User: I have a minibinder for OmpR, a bacterial transcriptional regulator. How does the starting design sit on it?

Target: MQESYKVLVVDDDMRLRALLERYLTEQGFQVRSAANAEQMDRILTRESIHLIVLDLMLPGEDGLSICRRLRSQNNPIPIIMVTAKGEEVDRIVGLEIGADDYIPKTF

Starting binder: SVREAYARIREVIERMPGEQAELKRIGERLLAEFESYPGVSERTARLFLEKVEKAAADPGRDPKVFEISLNLGLLIAPLESQ

Here is the predicted structure of the unmutated complex.
């Protein structure tokens, strides 16, 4: 069975989620999206996800809390954080708690 | 400068050992894409450099994490230059 690489995008901005989903799909990835931690957790329960693109600024549980929680549960799924401009301290903390990379947001 | 960052990226990629062949291939492809895009800011080019340097220093770096991280940088660069 030939399997695609599944990426889960977690961001509360519907326009950005749609953009990322379209772009990553065009690059050959299977994409799932979630607006918040609750939706993310439901997807992780139902599906094997190979990588998470995770916004730091989420309503409810924020991205740093999510990343810390997943790592405390021994979940090794690679995480790329998406950070707003001016959040350099959060980038450093995110990488120290187990995020694999970061991408600055331009908006 | 953007040209200076690209030159440094190329140098780092060229020096990657054979054990990092997949990372090298991805870096070469995406560097060519970055170079073809006229609106790349110096900040975005330096982000690319940082990611390439991080990957070169980590022989266990997941090629898919590297590839996706660079692709997202390309997507963000056009939005930044608006």
């Amino acid at each position: 069975m030939q399997e695609s690489y599944k990426v889960l995008v977690v961001d509360d901005d519907m326009r950005l989620r749609a953009l990322l989903e379209r772009y990553l799909t065009e690059q050959g990835f299977q994409v799932r999206s979630a607006a918040n931690a609750e939706q993310m957790d439901r997807i992780l329960t139902r599906e094997s996800i190979h990588l998470i693109v995770l916004d730091l600024m989420l309503p409810g549980e924020d991205g740093l809390s999510i990343c810390r929680r997943l790592r405390s549960q021994n979940n090794p799924i690679p995480i790329i954080m998406v950070t707003a401009k001016g959040e350099e301290v959060d980038r450093i903390v995110g990488l120290e708690i187990g995020a694999d990379d970061y991408i600055p947001k331009t908006f | 400068s953007v040209r200076e960052a690209y030159a440094r990226i190329r140098e780092v990629i060229e020096r990657m050992p054979g054990e990092q062949a997949e990372l090298k291939r991805i870096g070469e492809r995406l560097l060519a894409e970055f170079e073809s895009y006229p609106g790349v800011s110096e900040r975005t080019a330096r982000l690319f450099l940082e990611k390439v340097e991080k990957a070169a220093a980590d022989p266990g770096r997941d090629p898919k994490v590297f590839e996706i991280s660079l692709n997202l940088g390309l997507l963000i660069a056009p939005l930044e230059s608006q």

Expert: Every structure and outcome here is a prediction, and none comes from a binding experiment. The binder lays helix 4 along a largely nonpolar surface. Its V65, I68 and L72 cover strand residues that include the target's L51, I80 and I103, while its N71 and L75 meet the target helix bearing Y23. Binder K51, on helix 3, and R61, in a loop, form salt bridges with target D101.

User: What does the binder mutation S69K do?

Expert: S69K scores far below the starting design, our baseline. The small serine on helix 4 hydrogen-bonds to target D101, whereas the lysine design cannot be placed reliably. A positive charge might seem to suit an aspartate, but lysine is probably too long for this spot.

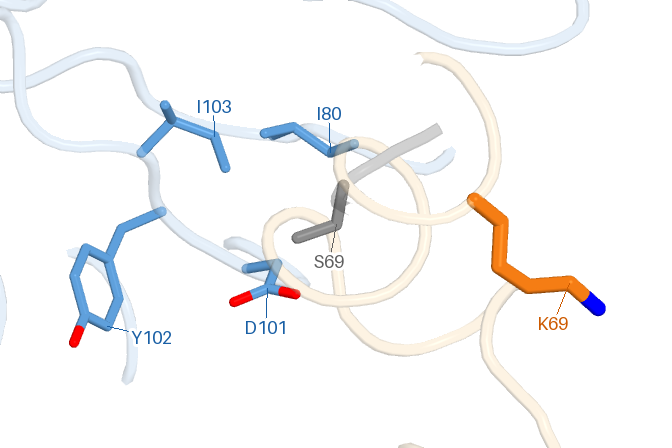
S69K laid onto the starting pose near target D101 and I103, with the old side chain gray, the new one orange and target residues blue. The close-ups each come from a single predicted structure, whose polar contacts are dashed; the text goes by what most predictions agree on, which may be fewer bonds.

User: And L47F, on helix 3?

Expert: It is predicted to be tolerated, with no gain, so leucine stays. Leucine rests against target P104, while the larger ring reaches target I103 and F107. Binder R43 and A77 also pick up that phenylalanine, but the two arrangements appear equivalent.

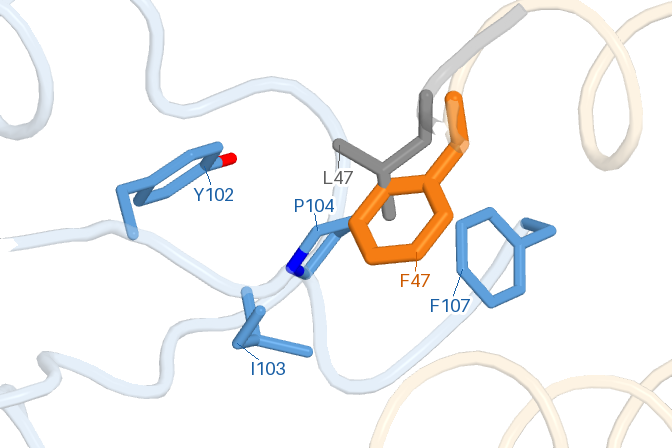
L47F beside target I103, P104 and F107.

User: How does I68S + L75I fare?

Expert: The pair is predicted to be severely damaging. In the baseline, binder I68 nestles among target Y5, F29, L51 and I80, and binder L75 lies against target L19, L20 and Y23. The new design has no dependable pose. A small polar serine plausibly leaves a greasy pocket unfilled, though the effects of the two mutations cannot be separated.

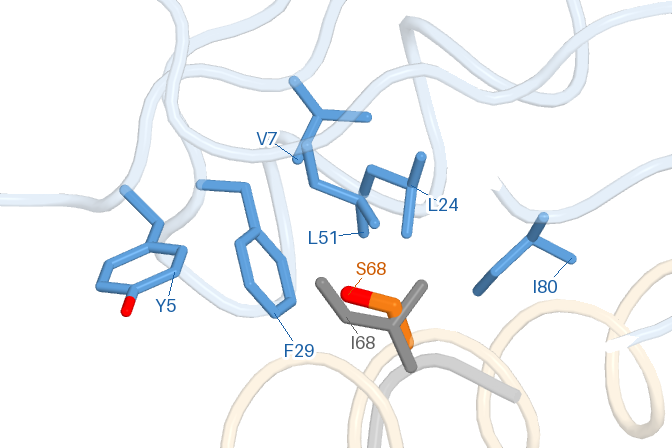
I68S among target Y5, F29, L51 and I80.

User: What about K64M?

Expert: K64M scores level with the baseline and is not kept. Like lysine, methionine at this helix 4 position leans on target Y5. It also reaches target H50 and L51, while binder I68 loses touch with the tyrosine. The positive charge seems dispensable.

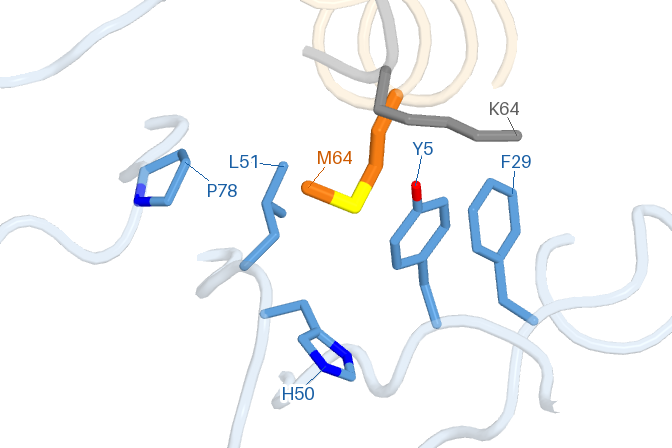
K64M with target Y5, H50 and L51.

User: What happens with R61W in the loop?

Expert: It scores below the baseline. Arginine hydrogen-bonds to the backbone of target D100 and pairs with D101. How the tryptophan design sits is uncertain, but a neutral ring cannot make that salt bridge, which may account for the drop.

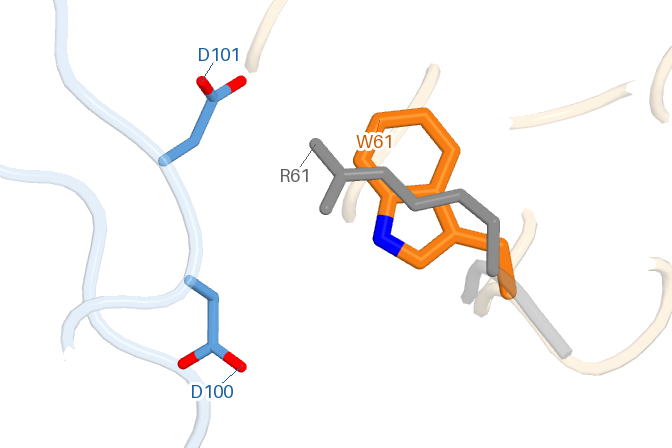
R61W near target D100 and D101.

User: And A55Y + L79A?

Expert: Together they are predicted to be tolerated, and the baseline stands. Tyrosine adds a hydrogen bond to target D101 where alanine had no lasting contact, but binder R61 loses its salt bridge. Shortening binder L79 gives up its contact with target F107, which binder T44, L47 and A77 now touch. Gains and losses may cancel.

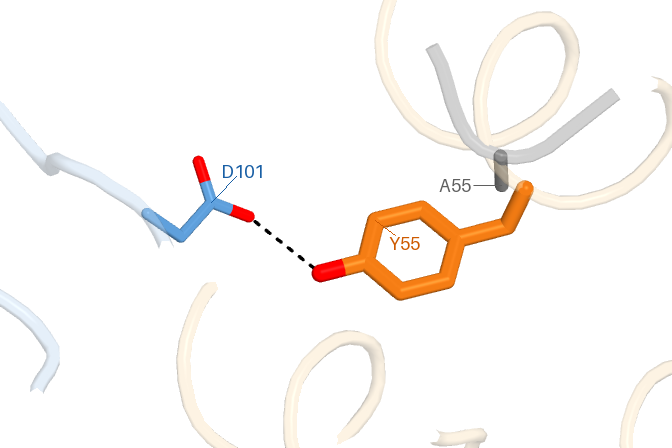
A55Y next to target D101.

User: What comes of R61T + I68S?

Expert: This design falls far below the baseline. With no trustworthy pose, I can only infer that it suffers from losing both the arginine's salt bridge to target D101 and the isoleucine's nonpolar packing. Both designs containing I68S fare badly, but neither isolates it.

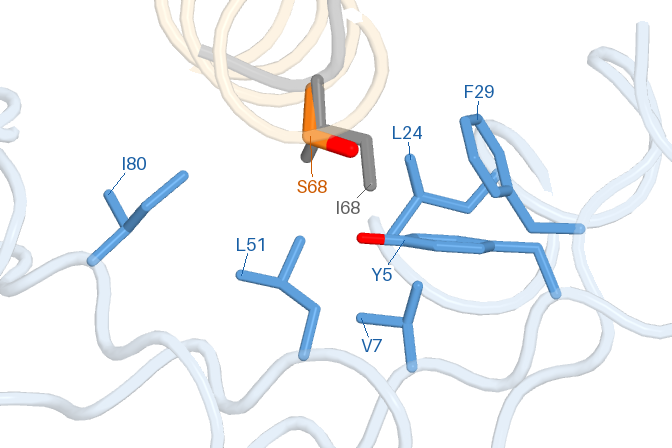
I68S with target V7, F29, L51 and I80.

User: What does N71L do?

Expert: N71L scores far above the baseline and replaces it. Asparagine on helix 4 lies against target Y23 and Q27. Leucine keeps the Q27 contact, reaches target F29 and hydrogen-bonds to Y23 through its own backbone. Meanwhile, binder L75 trades target L20 for F107, and binder V65 gains target D100. Leucine probably fills this partly aromatic patch better than a small amide does.

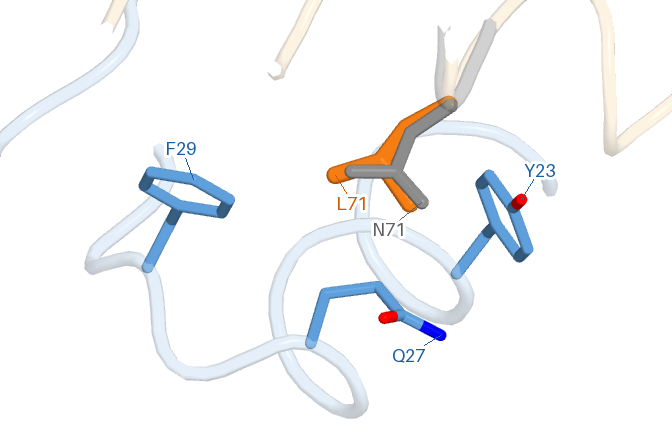
N71L beside target Y23, Q27 and F29.

User: How about K64P on that baseline?

Expert: It is predicted to be very damaging. Proline still touches target Y5 and adds M1, but binder R61 and V65 both lose their contacts with target D100. Proline restricts the backbone and lacks an amide hydrogen, so it may distort the start of helix 4 and the adjoining loop.

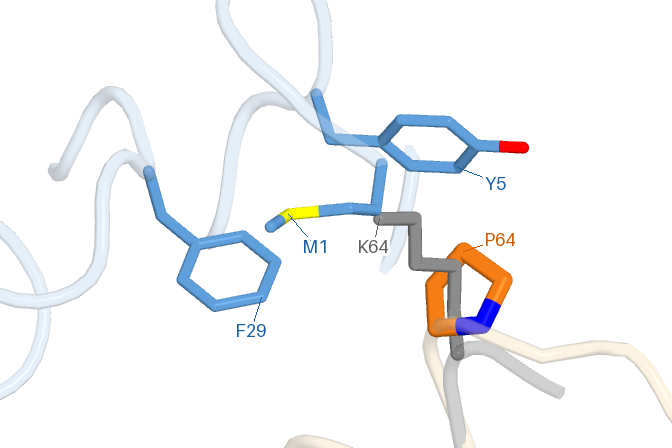
K64P near target M1, Y5 and F29.

User: And E67R?

Expert: E67R scores below the baseline. Glutamate on helix 4 only grazes target F29, whereas arginine settles against it and hydrogen-bonds to the backbone of target Q27. However, binder L75 loses target F107. That loss or the charge reversal could outweigh the new contacts.

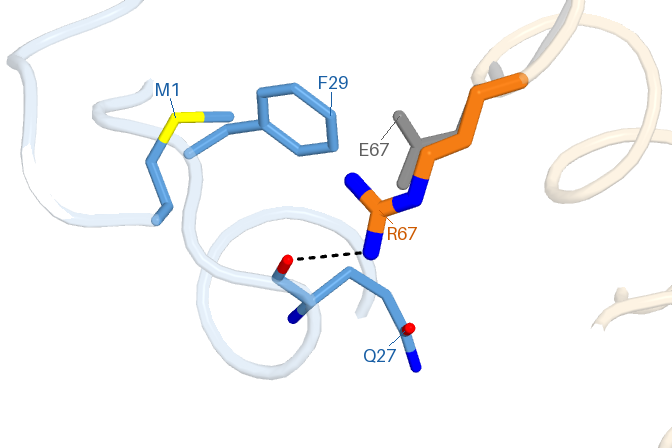
E67R with target M1, Q27 and F29.

User: What about E67I at the same position?

Expert: That design lands far below the baseline. Isoleucine finds no stable partner, and packing shifts elsewhere: binder L72 and I76 gain contacts, while binder L47, V65 and L75 lose target P104, D100 and F107, respectively. Both replacements suggest that glutamate does more than its faint contact shows, perhaps by steadying the helix.

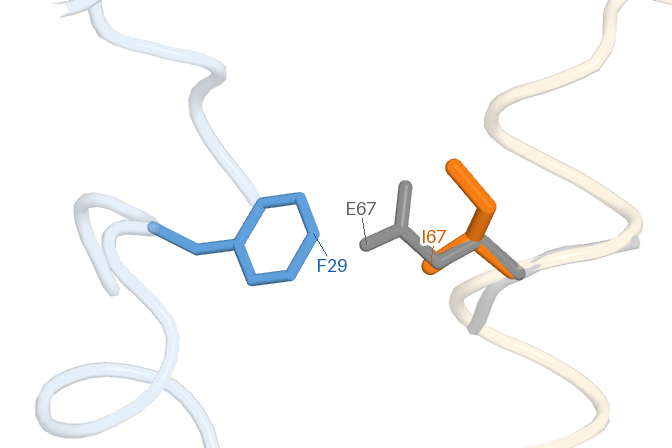
E67I beside target F29.

User: How does L71H compare?

Expert: It scores on a par with the baseline, so leucine remains. Histidine hydrogen-bonds to target Y23 and lies against Y23, L24 and Q27, without leucine's contact with target F29. The position evidently need not be strictly hydrophobic. What both residues may offer over asparagine is more packing surface.

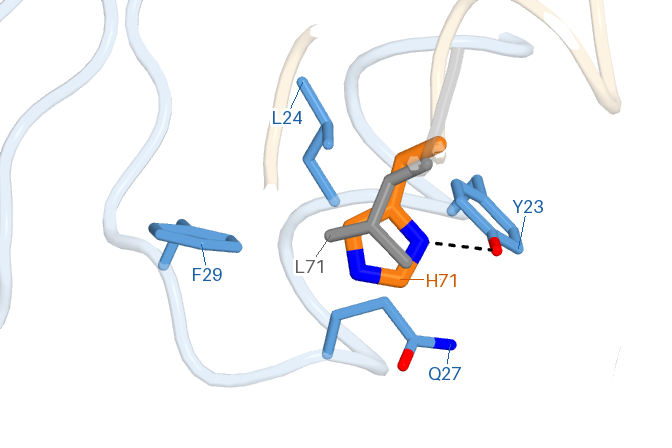
L71H among target Y23, L24, Q27 and F29.

User: What is the effect of L31F + D62N?

Expert: The pair is predicted to be advantageous, and both mutations join the baseline. Binder position 31, on helix 2, has no persistent target contact before or after. In the loop, aspartate brushes target P78, and asparagine brushes target Y5 as well. These contacts do not explain the gain, and neither mutation can be credited alone.

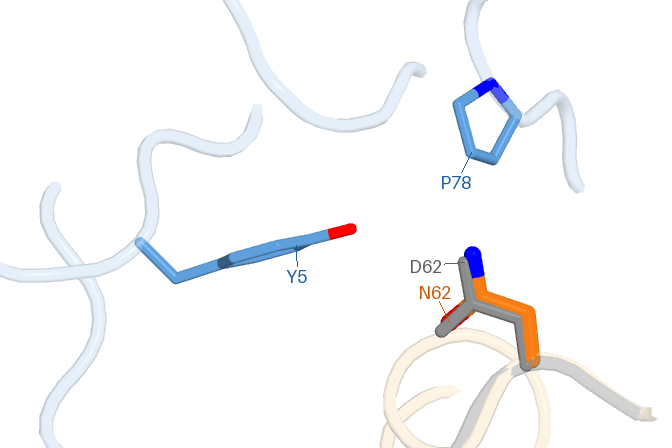
D62N near target Y5 and P78.

User: And K64R?

Expert: K64R makes no appreciable difference and is left out. Arginine rests on target Y5 just as lysine does. Taken with methionine, this suggests that various long, flexible side chains can serve here.

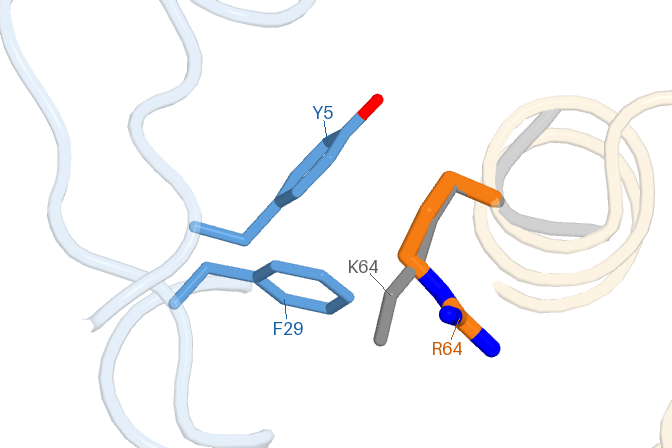
K64R with target Y5 and F29.

User: What about L47M?

Expert: It is predicted to be tolerated, leaving the baseline unchanged. Methionine keeps leucine's contact with target P104. As with phenylalanine, one sizeable nonpolar residue seems able to stand in for another.

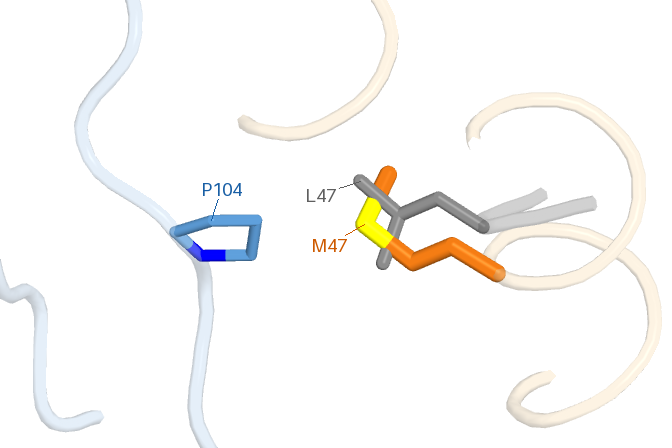
L47M next to target P104.

User: What does P78K do in the binder's helix 4?

Expert: P78K scores far above the baseline and is carried forward. Neither residue touches the target consistently. Elsewhere, binder I76 gains target F107, while binder E67 and L72 lose target F29 and V53, respectively. The benefit is probably indirect: proline interrupts a helix's hydrogen bonding, and lysine may let this stretch fold more regularly.

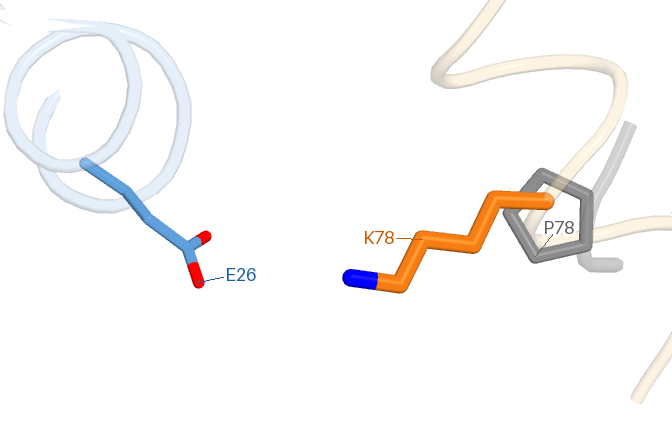
Binder P78K with target E26.

User: How does K51I + L74W turn out?

Expert: It is predicted to be damaging. Isoleucine touches target I103 but gives up lysine's salt bridge to target D101 and hydrogen bond to the Y102 backbone. Binder K54 also loses its bond to the backbone of target D100. Binder position 74 only skims target Y23 with either residue. The lost polar contacts are the likelier cause, though neither mutation is tested alone.

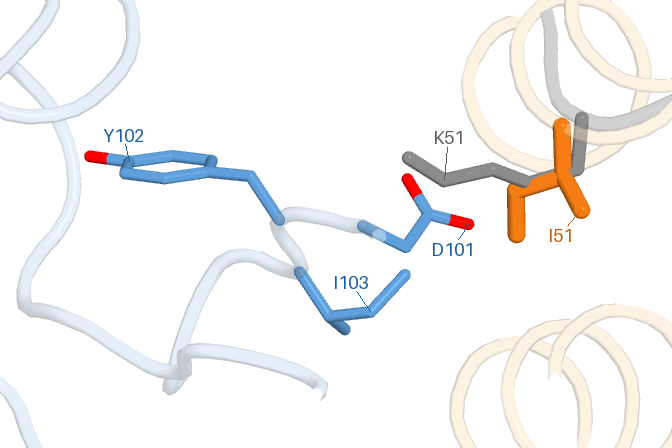
K51I beside target D101, Y102 and I103.

User: Which design is best overall?

Expert: The one carrying L31F + D62N + N71L + P78K, which scores far above the start and has a confidently predicted interface.

Its sequence is: SVREAYARIREVIERMPGEQAELKRIGERLFAEFESYPGVSERTARLFLEKVEKAAADPGRNPKVFEISLLLGLLIAKLESQ

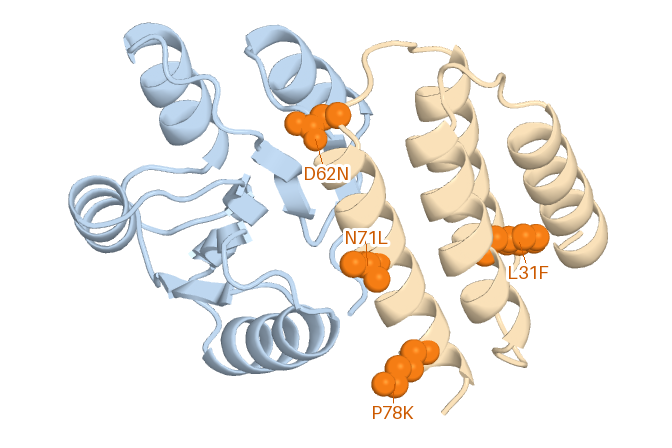
The whole complex, with the target pale blue, the binder pale orange and the side chains of L31F + D62N + N71L + P78K as orange spheres.

User: So what does this target want from a binder?

Expert: The predictions favor a largely nonpolar face on helix 4. Binder V65, I68 and L72 cover the target's strands, L75 meets target L19 and Y23, and binder L75, I76 and L79 gather around target F107. At binder position 71, leucine or histidine suits the patch around target Y23 and Q27.

They also favor a polar cluster around target D100 and D101, with positive side chains at binder positions 51, 54 and 61 and a small hydrogen-bonding serine at 69. Binder E50 adds a salt bridge to target R91. Binder position 47 accepts leucine, methionine or phenylalanine, and 64 accepts lysine, arginine or methionine.

In the binder, the predictions argue against proline at 64 or 78, lysine at 69, tryptophan at 61, and arginine or isoleucine in place of E67. On the less certain evidence of paired mutations, they also favor keeping the nonpolar bulk of I68 and the charge of K51.